# Fitting a minibinder to a Zn-ribbon OB-fold protein

How could a small helical protein cover a surface that mixed oily side chains with polar groups? Burying aromatic rings, leucines and prolines is generally favorable, but hydroxyls and charges need new partners when water is pushed aside. That was the problem posed by this site on a Zn-ribbon domain-containing OB-fold protein from Eubacteriales.

Target sequence: MEGGQKMSLDYNKPLPKPQKWSQEFWNGTKINKLLLKKCKECGHLDFPPYMFCTECMSPESEWVESTGKGIIYSFSTTYLGAPPAFIKGQPYTLIFVDLEEGVRILSKIVDCEVTDVKIGMKVEAVFDAVTEDTTLVMFRPVK

Starting binder, 63 residues: DNERERDVRILKAVSVLAAYGGYDLDNEEVKEAIRVLMEVLGLDEEDVIEWFDFNKNFFLPNN

Structure prediction before any mutation:
């Protein structure tokens, strides 16, 4: 009866410590906001929201809210071996989305048949509170 | 179209890491996925793991 409880402390250790540079982004998802980091010097938008602007290396930035709308730039569908958190046996499609702000995000498309996914498809962000502590940003087709 | 081909390589490698829980470095498929991400992203192994940890929260629960 105790099969899962004999695990070592290493197995039950918390996930790696939170990345301080990304905390504000994840706080935003919990309130249905997709935040991008904008450089105050040159205006470049970065994702992932690194500490320094990838264009001009400035550390001065601010958070701005994305519209959450974009198009699928590229995708890959996995038909077998889905992670345990996915519905078992169902294919899923990972995407790179070009947000209208000019930022590309890795995510997953939902509310769409895997056979209907195509390059250039219009999508919008969906915020899915999958646990009390974690909200994921996924994308769905826009009609 | 080299940019989309690189994207697809990234997405496939991410799918492999997700399927194996990300960190089984003795698994040959995991090692290859990490190597691909190192090459395409220009990151060392430790940075690839950190990059994956950030991005997996878009499609996997964080637990």
């Amino acid at each position: 009866m105790e099969g899962g409880q004999k695990m070592s402390l290493d197995y039950n250790k918390p996930l790696p410590k939170p990345q301080k540079w990304s905390q504000e982004f994840w706080n935003g998802t919990k309130i249905n906001k997709l935040l991008l980091k904008k450089c105050k010097e040159c205006g470049h938008l970065d994702f992932p929201p690194y500490m320094f602007c990838t264009e001009c290396m400035s550390p001065e930035s601010e958070w701005v809210e994305s519209t959450g709308k974009g198009i699928i730039y590229s995708f890959s569908t996995t038909y077998l071996g889905a992670p345990p958190a996915f519905i078992k046996g169902q294919p899923y499609t990972l995407i790179f989305v070009d947000l209208e702000e000019g930022v590309r995000i890795l995510s997953k498309i939902v509310d769409c048949e895997v056979t209907d996914v195509k390059i250039g498809m219009k999508v919008e962000a969906v915020f899915d509170a999958v646990t009390e502590d974690t909200t994921l940003v996924m994308f769905r087709p826009v009609k | 179209d080299n940019e989309r081909e690189r994207d697809v390589r990234i997405l496939k490698a991410v799918s492999v890491l997700a399927a194996y829980g990300g960190y089984d470095l003795d698994n040959e498929e995991v090692k290859e996925a990490i190597r691909v991400l190192m090459e395409v992203l220009g990151l060392d192994e430790e940075d690839v793991i950190e990059w994956f940890d950030f991005n997996k929260n878009f499609f996997l629960p964080n637990n």

The binder's first helix lay against target strands bearing Tyr73, Leu94 and Phe96, while its third helix faced target Phe25, Trp26 and Phe47. All structures, and every verdict on whether binding rose, fell or held steady, came from computation rather than experiment. Each round made swaps in the parent sequence, meaning the best binder up to that point.

1. The swaps p.Ile10Tyr and p.Leu60Tyr gave a large predicted loss. Binder Ile10 had rested on target Phe96, while Leu60, in the binder's tail, had only grazed target Leu136. The variant could not be placed reliably on the target. A larger, more polar ring may have fitted poorly at either position.

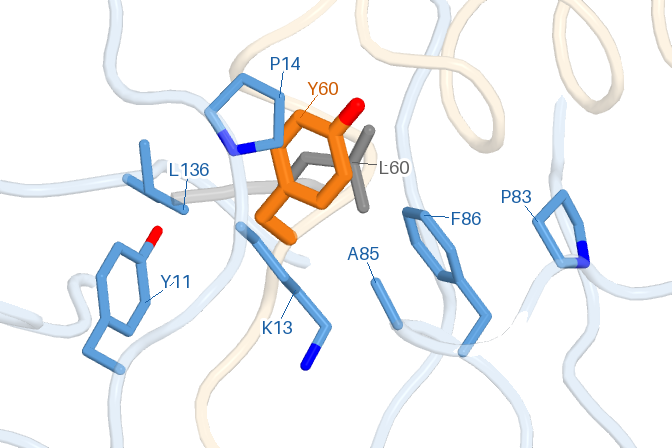
The p.Leu60Tyr swap near target Phe86 and Leu136, with the old side chain gray, the new one orange and target residues blue. Throughout, dashed lines are the polar contacts of just the one model drawn; the discussion ignores those that don't recur across predictions.

2. With p.Asn57His and p.Asn63Gln, predicted binding was essentially unchanged, and the parent sequence stayed. Binder His57 leaned on target Trp26 as the asparagine had, and neither amide at the binder's end found a lasting partner.

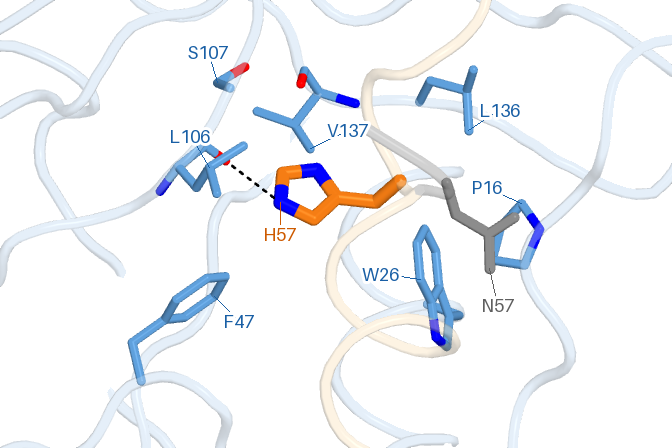
The p.Asn57His swap beside target Pro16, Trp26 and Phe47.

3. Pairing p.Arg4Glu with p.Phe54Met made a much poorer predicted binder. Binder Arg4 had hydrogen-bonded to the backbone of target Tyr73, and binder Phe54 had nestled among target rings including Trp21, Phe47 and Pro48. No dependable binding mode emerged, so the charge reversal, the missing ring or both could have been responsible.

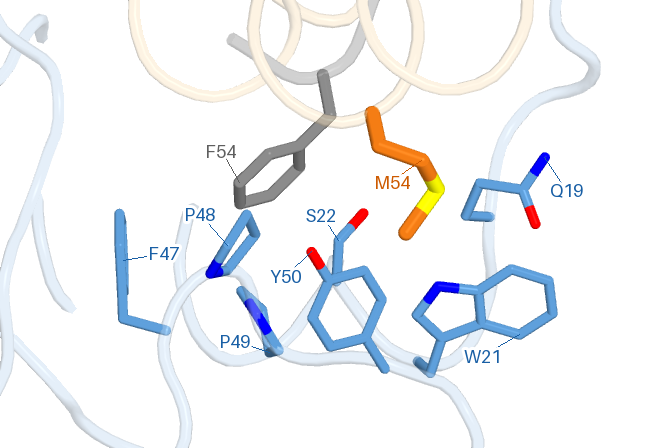
The p.Phe54Met swap among target Trp21, Phe47, Pro48 and Tyr50.

4. The variant carrying p.Asp7Glu and p.Phe54Val came out behind in the prediction. Binder Asp7 had formed a salt bridge with target Arg104 and a hydrogen bond with target Ser74. The new contacts were uncertain, but glutamate would hold the charge farther out, and valine would probably fill less of the aromatic patch than phenylalanine.

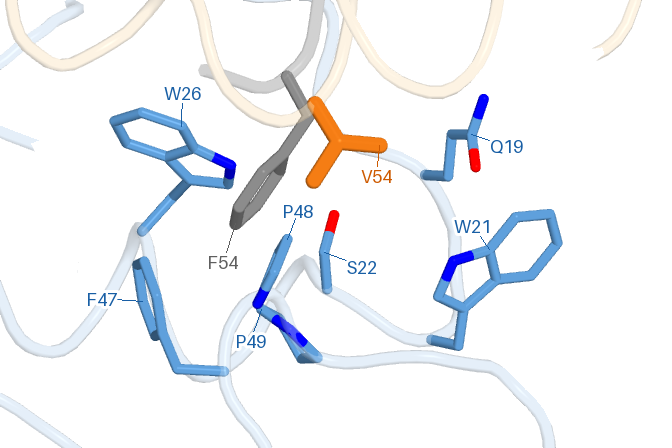
The p.Phe54Val swap with target Trp21, Trp26 and Phe47.

5. A large predicted loss followed p.Leu11Arg and p.Lys56Met. Binder Leu11 had sat against the target's strands, touching Phe75, Leu94, Phe96 and Leu106, whereas binder Lys56 had no regular partner. Putting a charge on that greasy surface seemed the likelier cause, although there was no trustworthy complex to check.

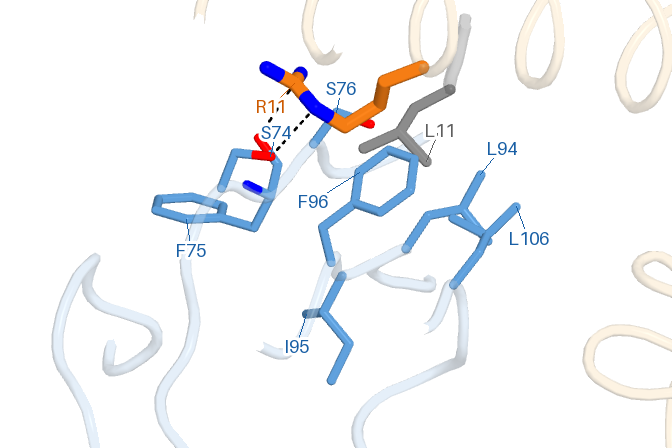
The p.Leu11Arg swap facing target Leu94, Phe96 and Leu106.

6. Together, p.Asn2Pro and p.Asn57Ala came out about level in the prediction and were not kept. Binder position 2 stayed off the interface. Binder Ala57 still touched target Trp26 and, as the binder shifted, made a backbone hydrogen bond to target Val137. The amide at position 57 thus appeared dispensable in this setting.

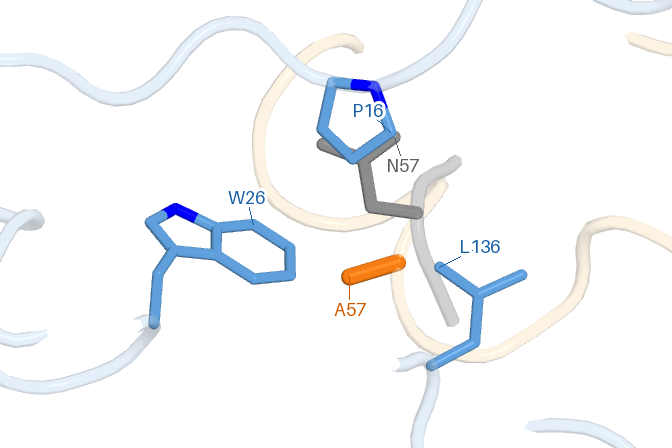
The p.Asn57Ala swap near target Pro16, Trp26 and Leu136.

7. The design with p.Ile10Leu, p.Lys12Glu and p.Ala18Ile was expected to be a weaker binder. All three lay in the binder's first helix, where Ile10 had contacted target Phe96, Lys12 had brushed target Ser76, and Ala18 had no consistent contact. With the variant's placement unresolved, the contacts could not explain the loss.

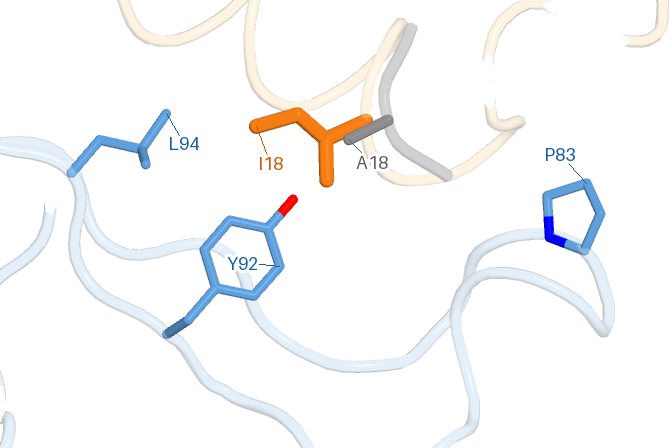
The p.Ala18Ile swap with target Pro83, Tyr92 and Leu94.

8. Combining p.Asp7Glu and p.Leu11Phe left the design far behind in the prediction. These binder positions lay one helical turn apart, and both had touched target Phe96. Enlarging both may have kept the helix from settling on the strands, though no reliable structure was available to show it.

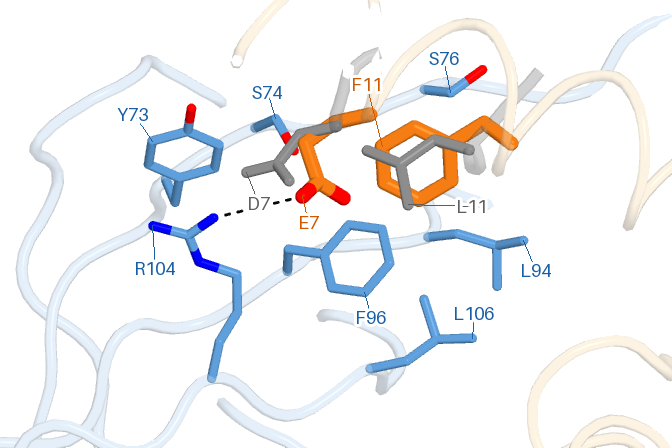
The p.Leu11Phe and p.Asp7Glu swaps against target Tyr73, Leu94, Phe96 and Arg104.

9. The swaps p.Lys56Arg, p.Phe59Ile and p.Leu60Phe brought a predicted gain, and all three entered the parent sequence. Binder Arg56 reached target Pro14 and Pro16. Binder Ile59 traded the old ring's packing on target Leu94, Leu106 and Lys108 for contact with Val130 and a backbone hydrogen bond to Lys108. Binder Phe60 met target Tyr92, ring against ring. Broader coverage plausibly helped, but no single swap could be credited.

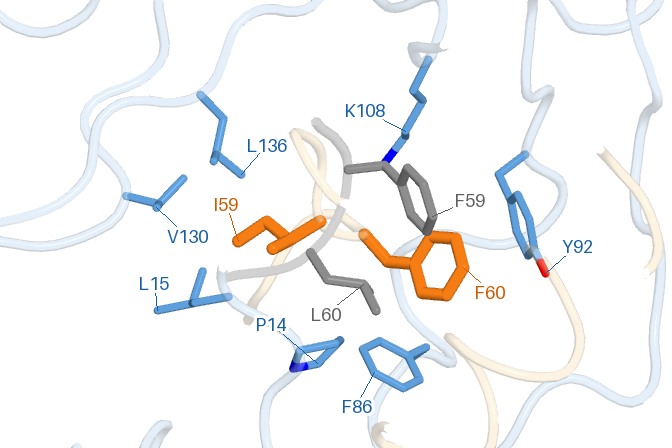
The p.Phe59Ile and p.Leu60Phe swaps near target Tyr92, Lys108 and Val130.

10. Introducing p.Asp7His and p.Asn57Gln made a better predicted binder, which became the parent sequence. Binder His7 gave up the salt bridge but packed and hydrogen-bonded with target Arg104, still touching target Tyr73 and Phe96. A polar ring may have suited that mixed neighborhood. Binder position 57 left target Trp26 to hydrogen-bond with target Gln19, and the binder shifted, bringing its Phe54 onto target Tyr50. Either swap could have driven the gain.

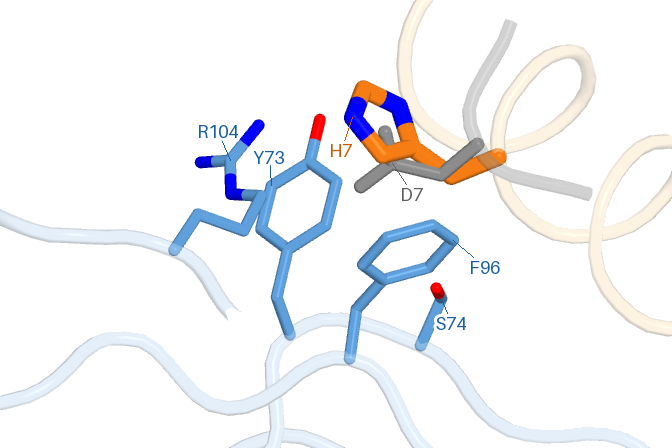
The p.Asp7His swap among target Tyr73, Ser74, Phe96 and Arg104.

11. With p.Ala19Lys and p.Gln57Leu came a large predicted loss. Binder Lys19 lost alanine's contacts with target Pro84 and Ile87, a nonpolar spot probably ill suited to charge. Binder Leu57 touched target Pro16, Trp26 and Leu136 but could not keep the hydrogen bond to Gln19. The binder also moved, separating its Phe54 and Asn55 from target Tyr50. The added hydrophobic contact apparently did not compensate.

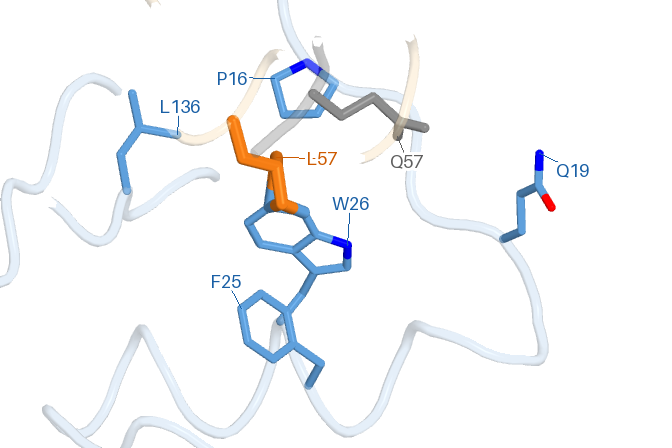
The p.Gln57Leu swap beside target Pro16, Gln19, Trp26 and Leu136.

12. The pair p.Asp47Glu and p.Asn62Pro came out ahead in the prediction and joined the parent sequence. Neither acid at binder position 47 engaged the target. Binder Pro62, unlike the asparagine, lay against target Thr131 and Thr134, and binder Phe54 picked up target Trp21. Proline restricts backbone motion and may have steadied the tail, though an indirect contribution from the glutamate remained possible.

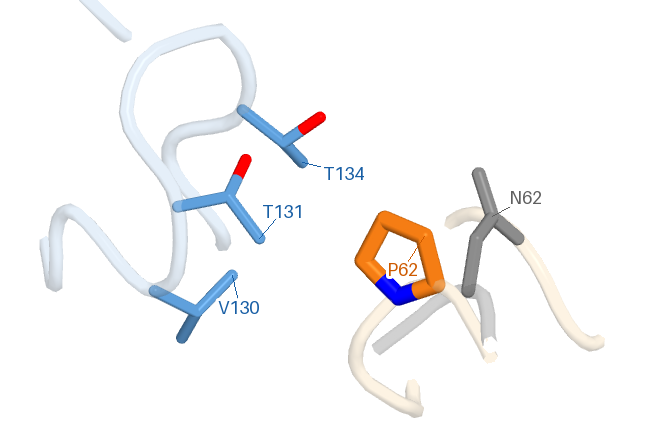
The p.Asn62Pro swap with target Val130, Thr131 and Thr134.

13. A design bearing p.Lys12Gln, p.Tyr23Glu and p.Phe58Leu was expected to be a much weaker binder. The first two new side chains only skimmed the target. Binder Leu58 retained target Phe25, Trp26 and Phe47 but missed Pro48 and Pro49, which the larger phenylalanine had reached. The binder shifted and lost its links from Phe54 and Asn55 to target Tyr50.

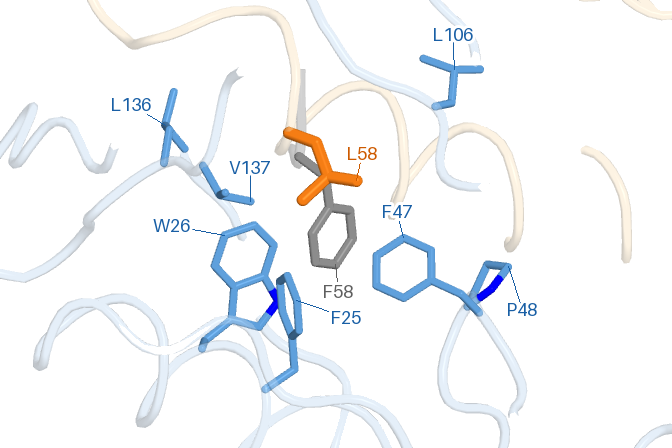
The p.Phe58Leu swap among target Phe25, Trp26, Phe47 and Pro48.

14. Coupling p.His7Glu with p.Phe58Leu produced a large predicted loss. Binder Glu7 restored a salt bridge to target Arg104, yet binder Leu58 again fell short of the two target prolines, and the same Tyr50 contacts disappeared. A charge pair was not enough to make this combination favorable.

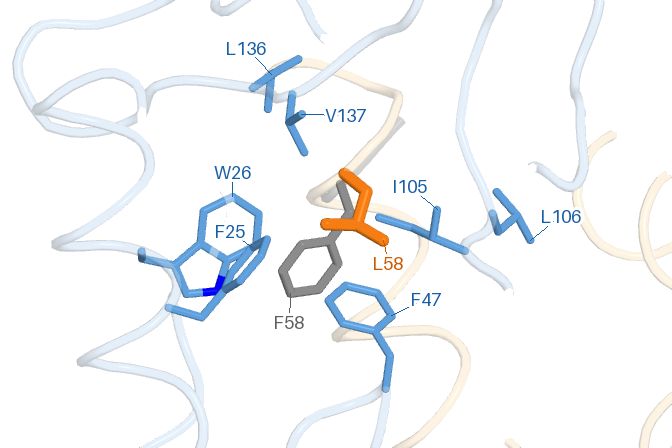
The p.Phe58Leu swap near target Phe25, Trp26, Phe47 and Ile105.

15. The swaps p.Ala18Ile and p.Phe58Leu yielded a far poorer predicted binder. Binder Ile18 made only glancing contact with target Phe86, Ile87 and Tyr92, while binder Tyr20 came away from target Pro83. Binder Leu58 showed the same reduced footprint, suggesting that hydrophobicity could not replace the ring's size and shape.

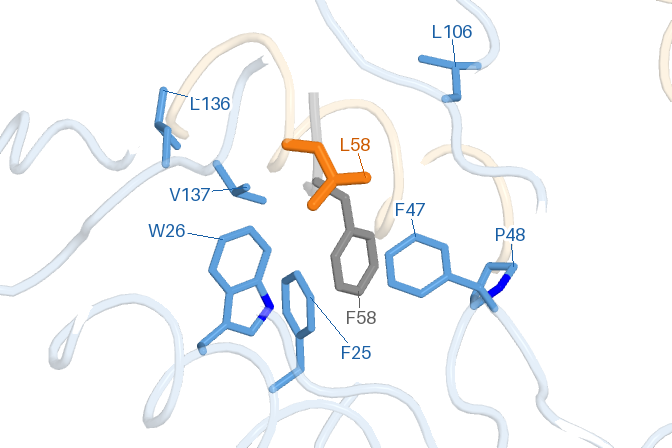
The p.Phe58Leu swap with target Trp26, Phe47, Pro48 and Leu106.

16. After p.Arg4Lys and p.Leu11Asn, the prediction put the design far behind. No convincing arrangement on the target was found. Lysine kept the binder's charge at position 4 but lacked the flat guanidinium of the arginine that had engaged target Tyr73. Asparagine offered a small polar amide where leucine had covered mostly nonpolar strands, probably a costly exchange.

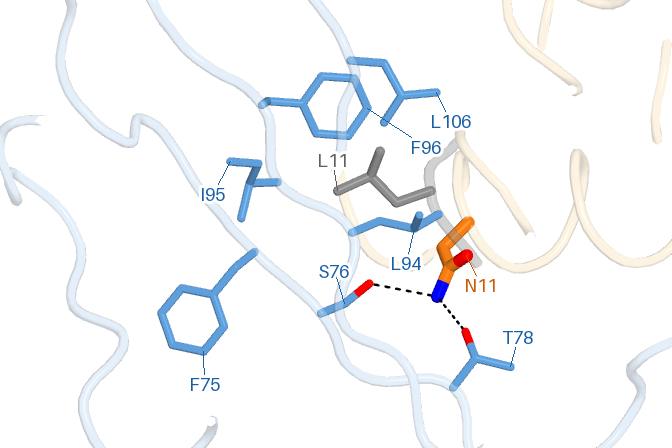
The p.Leu11Asn swap facing target Phe75, Leu94, Phe96 and Leu106.

17. The round with p.Arg4Ala and p.Ser15Phe ended in a predicted loss. Binder Ala4 kept its backbone hydrogen bond to target Tyr73 but lost arginine's additional bond and its reach to target Ile119. Binder Phe15 gained packing on target Thr78, Phe86 and Tyr92 while giving up serine's hydrogen bond to Thr78. The lost interactions may have outweighed the new ring's contribution.

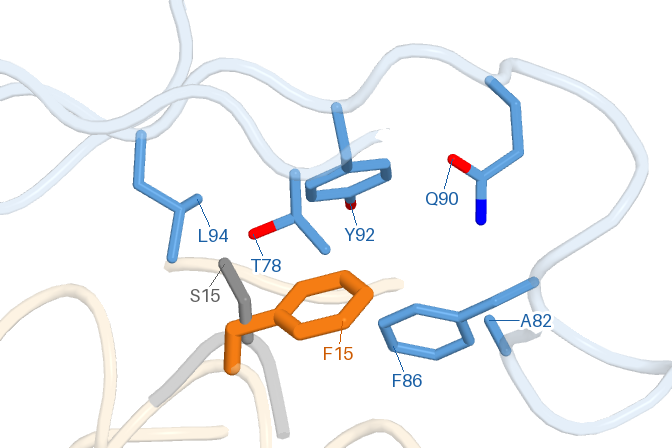
The p.Ser15Phe swap beside target Thr78, Phe86 and Tyr92.

18. Taken together, p.Ala18Ile, p.Val36Thr and p.Phe58Leu were expected to give a much weaker binder. Binder Ile18 scarcely reached target Tyr92, and position 36, in the binder's second helix, stayed off the interface. Contacts from binder Phe54 and Asn55 to target Tyr50 vanished again. Four different Leu58 variants shared that pattern, implicating the leucine, although it was never tested alone.

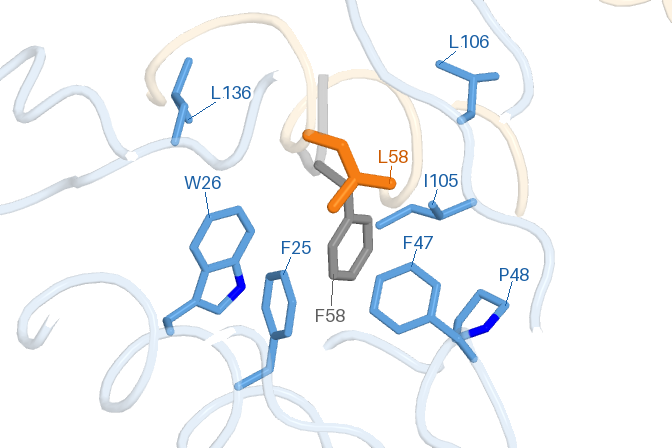
The p.Phe58Leu swap alongside target Phe25, Trp26, Phe47 and Leu136.

19. The combination of p.Leu11Phe, p.Ser15Asp and p.Tyr20Lys fell far behind in the prediction. Binder Phe11 kept all of leucine's neighbors, and binder Asp15 hydrogen-bonded to both target Thr78 and Tyr92. However, binder Lys20 abandoned the target's Ala82, Pro83 and Pro84 loop, where tyrosine had rested, and a shift broke the bond between binder His7 and target Arg104. Lost ring packing, crowding or the cost of dehydrating an acid could each have contributed.

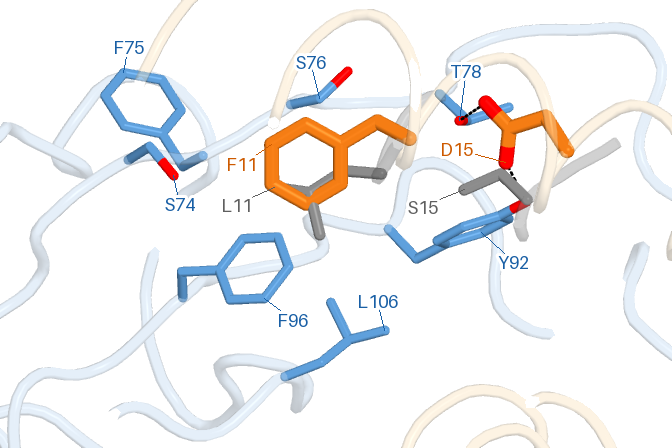
The p.Leu11Phe and p.Ser15Asp swaps with target Ser76, Thr78, Tyr92 and Phe96.

The best design overall was the parent sequence from round 12: DNERERHVRILKAVSVLAAYGGYDLDNEEVKEAIRVLMEVLGLDEEEVIEWFDFNRQFIFPPN

It carried p.Asp7His, p.Asp47Glu, p.Lys56Arg, p.Asn57Gln, p.Phe59Ile, p.Leu60Phe and p.Asn62Pro. It was a far better predicted binder than the starting design, and its interface was modelled with confidence.

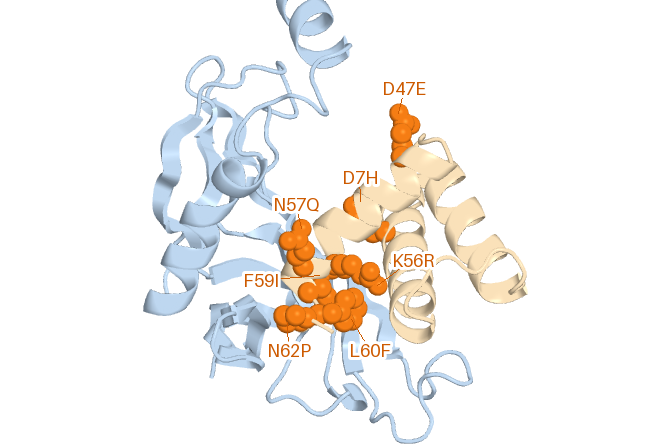
The whole final complex, with the target pale blue, the binder pale orange and side chains that differ from the start as orange spheres.

Along the binder's first helix, the predictions favored a leucine at position 11 on the target's hydrophobic strands, flanked by binder Ile10 and Val14. Around that center they favored hydrogen-bonding side chains: binder Arg4 for target Tyr73, His7 for target Arg104 and Ser15 for target Thr78. Binder Tyr20 supplied a ring for target Pro83 and Pro84.

On the binder's third helix, the favored arrangement set Phe54 and Phe58 into the target's aromatic and proline-rich patch, with binder Asn55 hydrogen-bonded to target Tyr50. Nonpolar binder residues extended the interface from there: Ile59 on target Leu106, Phe60 on target Tyr92 and Leu94, and the tail prolines 61 and 62 on target Val130, Thr131, Thr134 and Leu136.

The predictions disfavored designs with nonaromatic replacements at binder position 54 or 58, a charged, polar or bulkier residue at 11, lysine at 19 or 20, or no arginine at 4. Because swaps always came in groups, these preferences were inferences. New contacts tended not to pay when they came with a shift that pulled the binder off target Tyr50.